The starting design is a 65-residue minibinder that lays two helices against its target, a bacterial UBC core domain-containing protein.

Target sequence: MSGQYKTIDEQIAAMRSDWPLFRAHKVDRHSAVWTGDVKPQFACYRIEIRYEIGDFPEVRILLPELIRKPEYTDGPLPHVYGPLSDPTLCLFDPAANEWDGTMLISRTTIPWSIDWTVFYEFWLMTGVWSGGGRHPGSAQEAVQQ

Starting binder sequence: SDLAADLRLILAHMGLAEQAEVYFDENGDFVVIIRNIEDPALMKEQAEKFVEINAPEVPSHIYVS

Here is the predicted structure of the unmutated complex.
């Protein structure tokens, strides 16, 4: 067992400490699911975080249902993974080692989800994803301002 | 589709339906009024870009407070 890697119980404890209104469901000793609300600017978003040791956290917007705009320059829905019928948020670059299990979900995934929703609201109004701080270490950071 | 309906949908999605009035006036100008916003300058800038992108030739009057 690596002394650097966080256990599921450590992730739950940190989430409870930093985000006490989030609800945690420990699925087993290797995985958990959290749900809670964030309100970065205008709307309130219910998010779900699914995490299994050895994998990356996956975040979904449960409510409201995200709008698709295929006519937008950055449409139909930017910075998501998976099919548009079940998108997960693109919060970091796995190939650039921007997240691993030594990090706390409460200090990374949650703030990054909040940032994502800020850029989403801007994109809804403007058609452009202007997330200059998308992922830490993004190669496109300077160009997309 | 309809410029006013599109913006109303976006604003409703953001929980702002009861704080916003979006319509074409008698001259055909696009009017947007949004009230009780925490950062009116930001919302006004975003609404201006919405019009610029979707209907740049339509005169608009955007009031955010």
């Amino acid at each position: 067992m690596s002394g650097q890697y966080k256990t599921i119980d450590e992730q739950i404890a940190a989430m409870r400490s930093d985000w006490p209104l989030f609800r945690a469901h420990k699925v087993d000793r290797h995985s958990a699911v959290w749900t809670g609300d964030v309100k970065p600017q205008f709307a309130c978003y219910r998010i779900e975080i699914r995490y299994e040791i050895g994998d990356f956290p996956e975040v979904r917007i449960l409510l409201p249902e995200l709008i698709r705009k295929p006519e937008y320059t950055d449409g139909p829905l930017p910075h998501v993974y998976g099919p548009l019928s079940d998108p997960t948020l693109c919060l970091f670059d796995p190939a650039a080692n921007e997240w691993d299990g030594t990090m706390l979900i409460s200090r990374t995934t949650i703030p990054w989800s909040i940032d994502w929703t800020v850029f989403y609201e801007f994109w809804l109004m403007t058609g452009v994803w202007s997330g200059g701080g998308r992922h830490p270490g993004s190669a496109q950071e300077a160009v997309q301002q | 589709s309809d410029l006013a309906a599109d913006l109303r949908l976006i604003l409703a999605h953001m929980g702002l339906a009861e704080q916003a009035e979006v319509y074409f006036d008698e001259n055909g100008d696009f009017v947007v009024i949004i009230r009780n916003i925490e950062d009116p300058a930001l919302m006004k800038e975003q609404a201006e870009k919405f019009v610029e992108i979707n209907a740049p030739e339509v005169p608009s009057h955007i009031y955010v407070s």

The binder's first helix puts Leu7 against target Met125 and Ile10 against target Leu124. Binder His13 meets target Pro64 and Ile67 and hydrogen-bonds to Tyr120, while binder Met14 lies among target Phe42, Ala43, Glu121 and Met125. From the second helix, Leu42 and Met43 reach the target loop carrying Phe42, and Gln46, Lys49, Phe50 and Ile53 face the target's helical stretch from Phe122 to Thr126.

All structures and binding effects here are computed, so treat them as plausible guesses rather than measurements. Each candidate carries one edit to the template, meaning the best design so far.

The first candidate changes phenylalanine 50 to aspartate, and predicted binding is greatly reduced. In the template, this ring on the binder's second helix rests against target Met125. With aspartate, the binder cannot be placed reliably on the target. A likely reason is that a short, charged side chain gives up the nonpolar contact and is costly to bury. The template keeps Phe50.

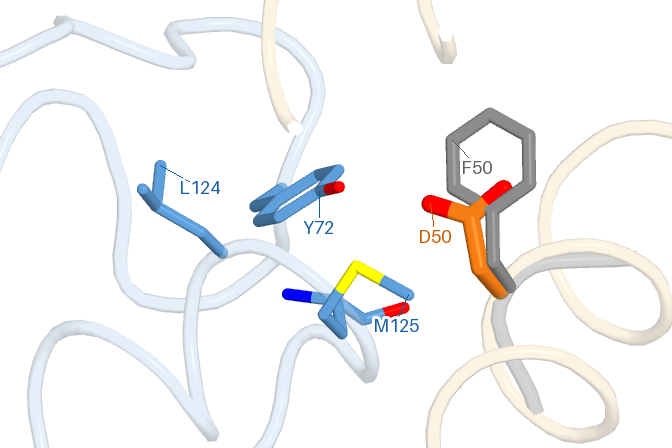
Phenylalanine 50 to aspartate, with the old side chain in gray, the new one in orange, and target Tyr72, Leu124 and Met125 in blue. Throughout, dashed lines are the polar contacts of just the one model drawn; some don't hold up in repeat predictions, and the text doesn't count them.

Next comes phenylalanine 50 to leucine. Of the two designs, the template is predicted to be by far the better binder. Leucine is hydrophobic and might seem a reasonable partner for target Met125, yet this candidate also has no dependable binding arrangement. Charge therefore cannot be the whole explanation at this position, and the size or flat shape of the ring probably matters. Phe50 stays.

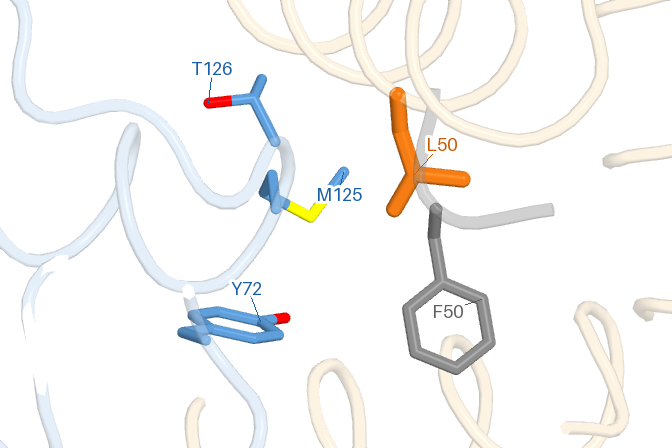
Phenylalanine 50 to leucine, shown with target Tyr72, Met125 and Thr126.

Change lysine 49 to asparagine and you get no real shift in predicted binding. Lysine, on the second helix, lies against target Thr126, whereas the shorter asparagine only grazes it. Apparently neither that lysine contact nor its positive charge is worth much. The template is unchanged.

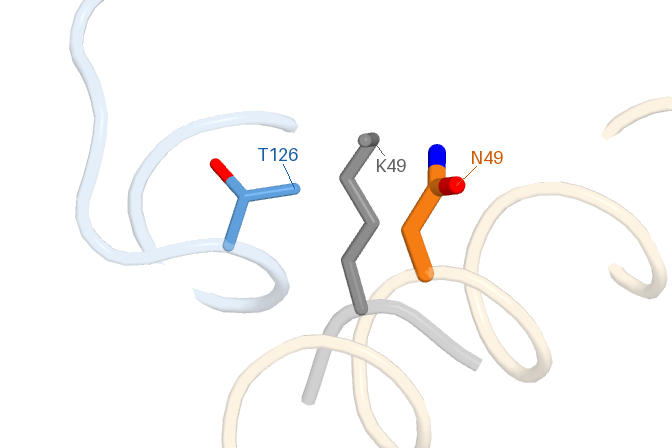
Lysine 49 to asparagine beside target Thr126.

Changing lysine 49 to leucine makes the binder bind better in the prediction. Leucine keeps the contact with target Thr126 and adds target Phe122. Elsewhere, binder Gln46 gains a contact with target Phe42, while binder Met14 loses its contact with target Met125. A nonpolar, helix-friendly side chain plausibly suits the aromatic surface of Phe122 better than lysine or asparagine does. This candidate becomes the template.

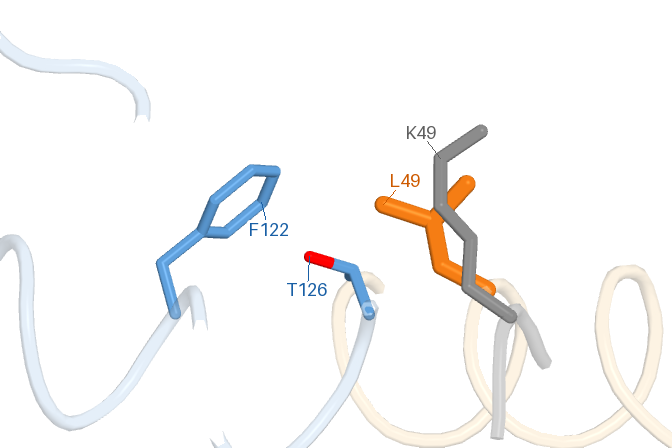
Lysine 49 to leucine, with target Phe122 and Thr126.

For this binder, leucine 16 to phenylalanine is predicted to help binding. Position 16 is in the loop after the first helix, where leucine only brushes target Phe42. The larger ring settles properly against it, and that aromatic pairing is a likely source of the gain. A salt bridge also appears between binder Glu38 and target Lys39, so this comparison alone cannot say which contact matters. Phe16 joins Leu49 in the template.

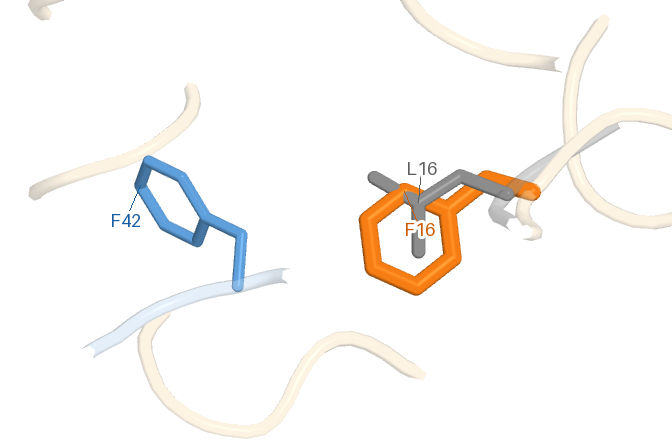
Leucine 16 to phenylalanine next to target Phe42.

When the edit is isoleucine 10 to lysine, predicted affinity falls sharply. In the current template, this first-helix isoleucine sits against target Leu124 and Met125. With lysine there, the position of the binder becomes uncertain. Those hydrophobic neighbors offer nothing to compensate a buried positive charge, which probably explains the loss. Ile10 stays.

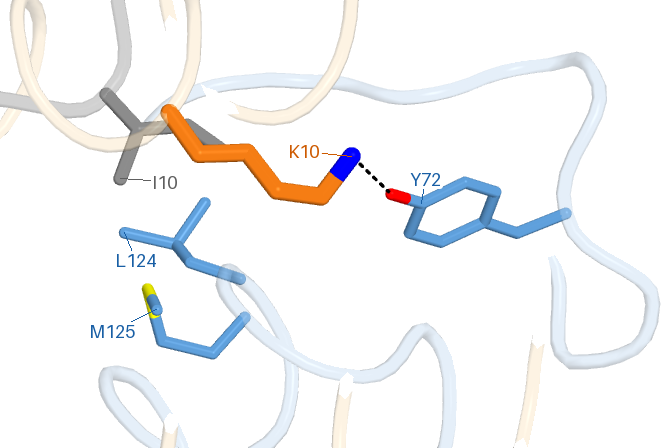
Isoleucine 10 to lysine, shown with target Tyr72, Leu124 and Met125.

After leucine 11 to glutamate, predicted binding is much reduced. This first-helix leucine makes only a glancing contact with target Met125, yet the candidate yields no trustworthy complex. So small a contact does not explain so large an effect. Leu11 may support the binder's own fold, or a charge may be unwelcome this close to the hydrophobic interface. The edit is dropped.

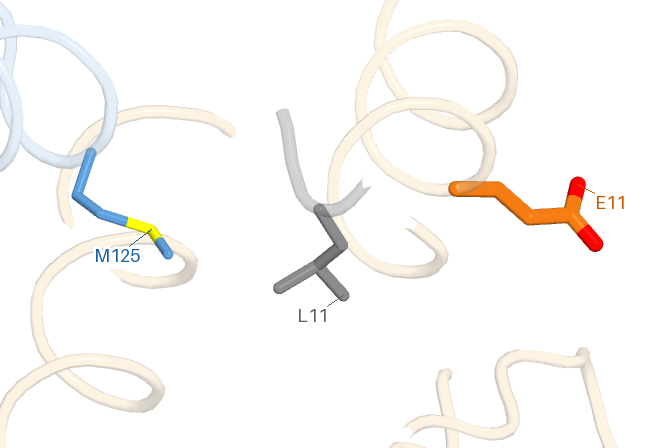
Leucine 11 to glutamate near target Met125, with the variant laid onto the earlier design's pose.

Between the template and a candidate changing phenylalanine 50 to valine, the prediction strongly favors the template. The ring's contact with target Met125 again gives way to an uncertain placement of the binder. Valine is small and a relatively poor helix former, but the simplest reading of aspartate, leucine and valine together is that none fills the space as phenylalanine does. Phe50 is retained.

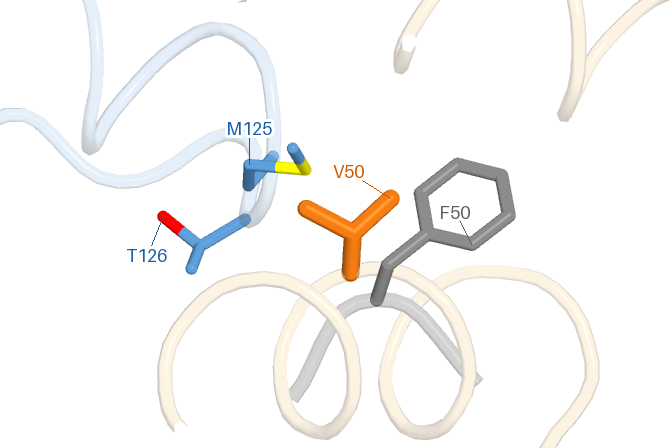
Phenylalanine 50 to valine near target Met125 and Thr126, with the variant laid onto the earlier design's pose.

Change glutamate 38 to aspartate and predicted binding stays about where it was. Both acids form a salt bridge from this binder loop to target Lys39. The flexible lysine can presumably accommodate a partner that is one carbon shorter. The template keeps Glu38.

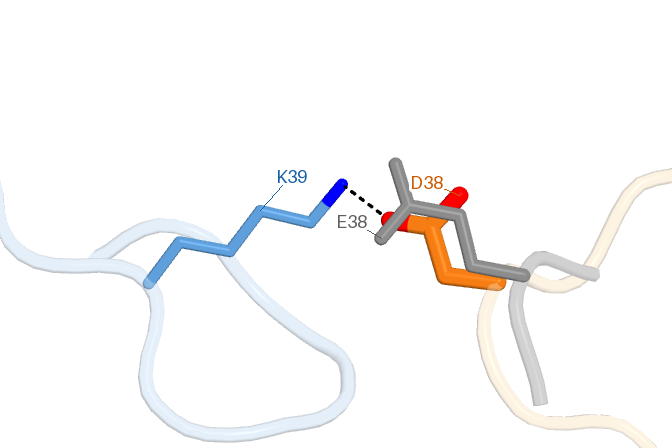
Glutamate 38 to aspartate, with target Lys39.

Changing leucine 42 to lysine leaves the binder a weaker predicted partner for the target. Both side chains reach from the second helix to target Gln41 and Phe42, so the contacts alone do not account for the decline. Lysine's carbon chain may be a poorer cover for the ring than branched leucine, and it brings a charge that prefers water. Binder Leu42 stays.

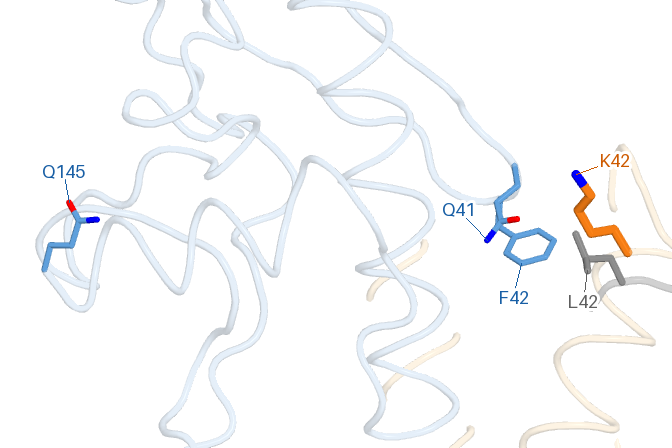
Binder leucine 42 to lysine, shown with target Gln41, Phe42 and Gln145.

Methionine 14 to tryptophan helps binding, according to the prediction. In the template, this first-helix methionine contacts target Phe42, Ala43 and Glu121. Tryptophan keeps those, extends to target Leu124 and Met125, and forms a hydrogen bond with Tyr45 on a target strand. Binder Leu9 also picks up target Ile67. The broad indole ring seems to fill the space between the target's loop and helix more completely. Trp14 is carried forward with Phe16 and Leu49.

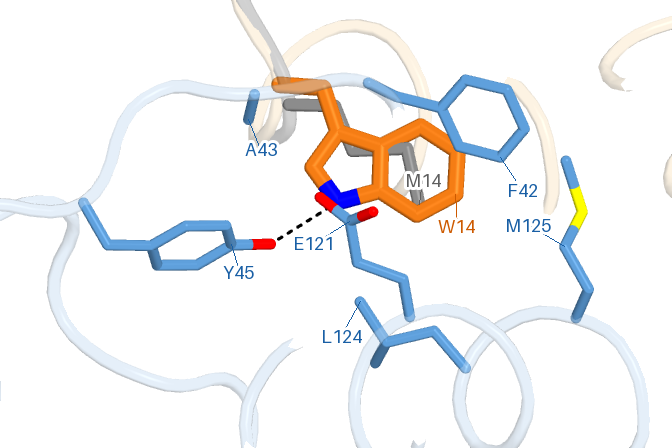
Methionine 14 to tryptophan among target Phe42, Ala43, Tyr45, Glu121, Leu124 and Met125.

With leucine 9 to arginine, predicted affinity is essentially preserved. The first-helix leucine's contact with target Ile67 disappears, and the arginine ends up near target Lys69, another positive charge. That sounds unfavorable, but the position may be exposed enough for water to screen the repulsion, and the Ile67 contact seems to add little. The template keeps Leu9.

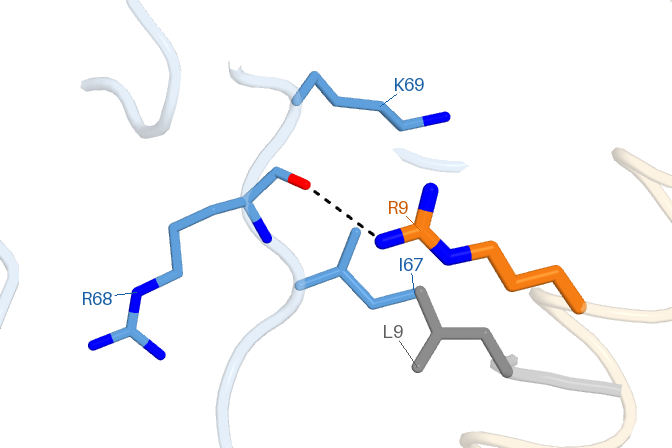
Leucine 9 to arginine, with target Ile67, Arg68 and Lys69.

Following isoleucine 53 to tyrosine, predicted binding is about unchanged. Isoleucine, on the second helix, contacts target Thr126, and tyrosine reaches both Thr126 and Val128. Binder Asn54 gains a hydrogen bond to the backbone of target Met125, but binder Leu49 loses touch with Thr126. The gains and the loss may roughly cancel, so a longer reach is not automatically an advantage. Ile53 stays.

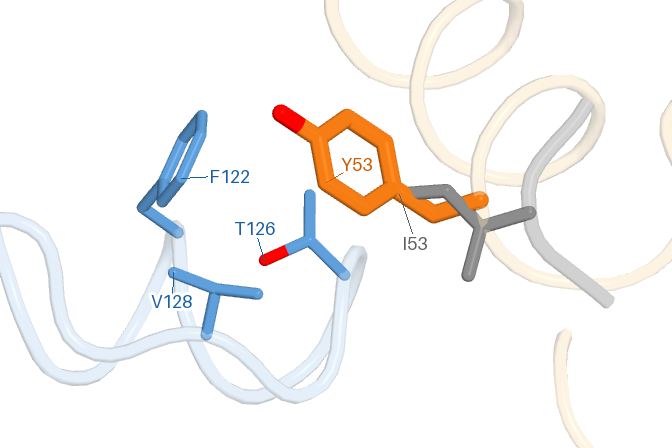
Isoleucine 53 to tyrosine, shown with target Phe122, Thr126 and Val128.

Set the template against a candidate changing tryptophan 14 to aspartate, and the better predicted binder is the template, by a wide margin. Tryptophan spans the site from target Phe42 to Met125 and hydrogen-bonds to Tyr45, while aspartate leaves no convincing bound arrangement. It probably leaves much of that space empty, and it would put a negative charge near target Glu121. Trp14 is kept.

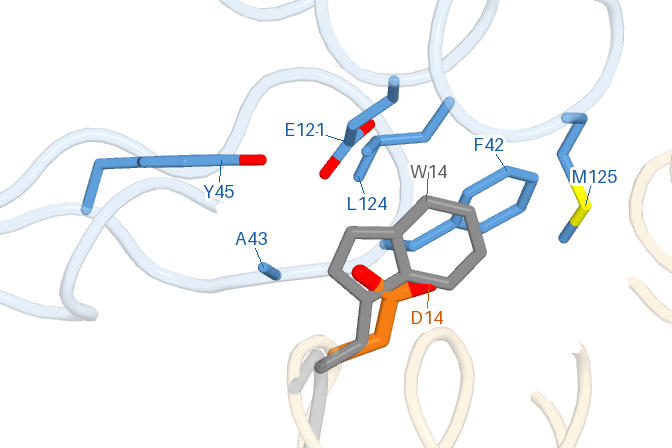
Tryptophan 14 to aspartate among target Phe42, Ala43, Tyr45, Glu121, Leu124 and Met125.

Swap glutamate 38 to leucine and the result is no appreciable shift in predicted binding. The salt bridge to target Lys39 is gone, and leucine finds no consistent partner. Elsewhere, binder Asp6 and Leu9 gain contacts with target Pro70, and Asp6 comes close to the like-charged target Glu71. Those changes could mask a small loss, but the bridge looks dispensable. That points to the Phe42 contact as the likelier reason for the earlier gain from Phe16. The template is unchanged.

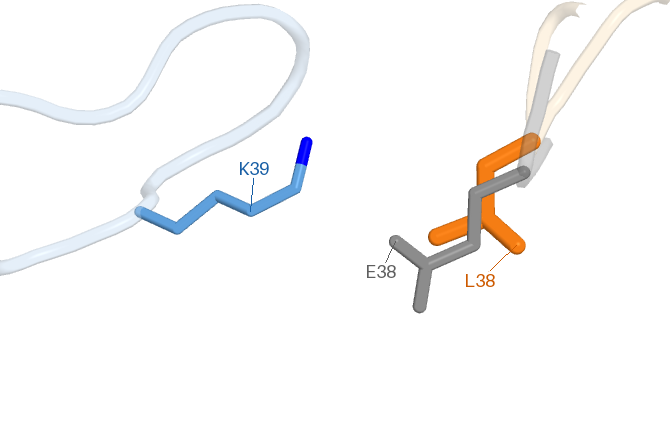
Glutamate 38 to leucine beside target Lys39.

Changing tryptophan 14 to phenylalanine makes little difference to how well the binder is predicted to bind. Phenylalanine still contacts target Phe42, Ala43, Glu121, Leu124 and Met125, but cannot hydrogen-bond to Tyr45. Binder Leu9 also loses target Ile67, and binder His13 loses target Leu66. Since the design holds up anyway, aromatic filling of this site appears to matter more than the hydrogen bond. The template keeps Trp14.

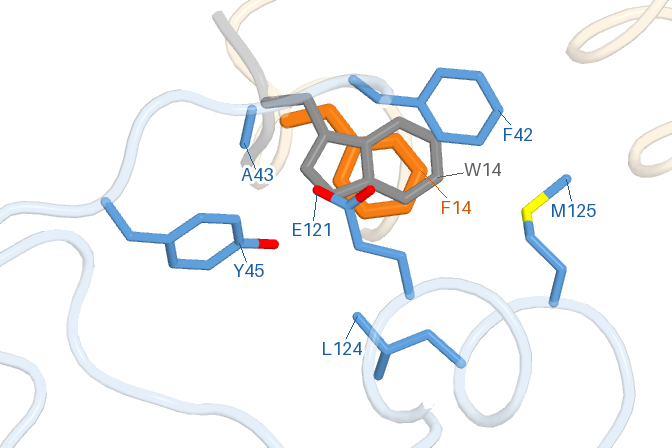
Tryptophan 14 to phenylalanine, with target Phe42, Ala43, Tyr45, Glu121, Leu124 and Met125.

Tryptophan 14 to tyrosine is roughly neutral for predicted binding. Tyrosine keeps target Phe42, Ala43, Glu121 and Leu124, gives up Met125, and hydrogen-bonds to the backbone of Glu121 in place of Tyr45. This fits a site that wants an aromatic ring and is flexible about its polar interactions. Trp14 remains.

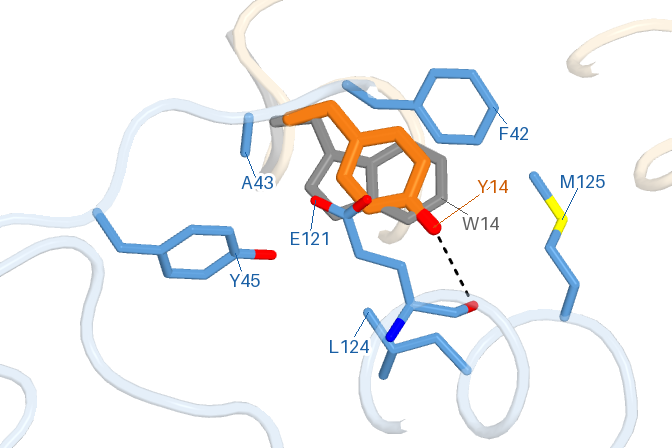
Tryptophan 14 to tyrosine, shown with target Phe42, Ala43, Tyr45, Glu121, Leu124 and Met125.

The best design overall combines lysine 49 to leucine, leucine 16 to phenylalanine and methionine 14 to tryptophan. It is predicted to bind far better than the starting design, with a confidently modelled interface.

Final binder sequence: SDLAADLRLILAHWGFAEQAEVYFDENGDFVVIIRNIEDPALMKEQAELFVEINAPEVPSHIYVS

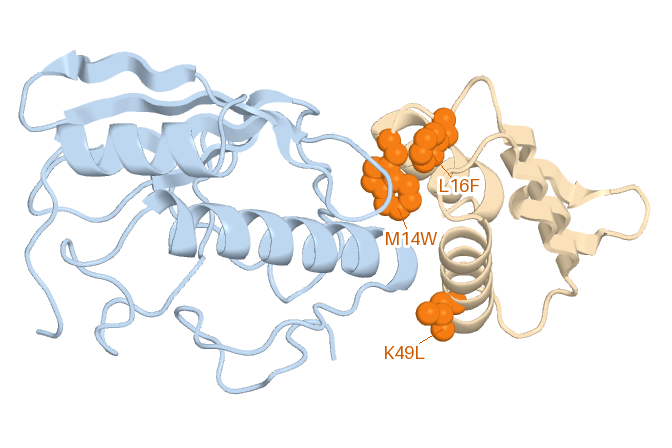
The whole final complex, with the target in pale blue, the binder in pale orange, and the side chains that differ from the start as orange spheres.

For this target, the predictions favor nonpolar coverage of the loop around Phe42 and the helical stretch from Glu121 to Thr126. Binder position 14 bridges the two and does best with an aromatic residue, with tryptophan, phenylalanine and tyrosine about equal. Target Phe42 is well served by phenylalanine at binder position 16 and leucine at binder position 42. Along the target helix, the favored binder residues are Ile10 against Leu124 and Met125, Phe50 against Met125, and Leu49 against Phe122 and Thr126. Binder Leu11 is worth keeping despite its slight contact. Binder Leu7, His13, Met43 and Gln46 also sit in the interface, but no candidate tests them.

Binder positions 9, 38 and 53 are more forgiving, and neither the salt bridge to target Lys39 nor any particular hydrogen bond from position 14 appears essential. The predictions argue against smaller side chains at binder position 50, even hydrophobic ones, and against the charges tried in the nonpolar patch: lysine at 10 or 42, glutamate at 11, and aspartate at 14 or 50.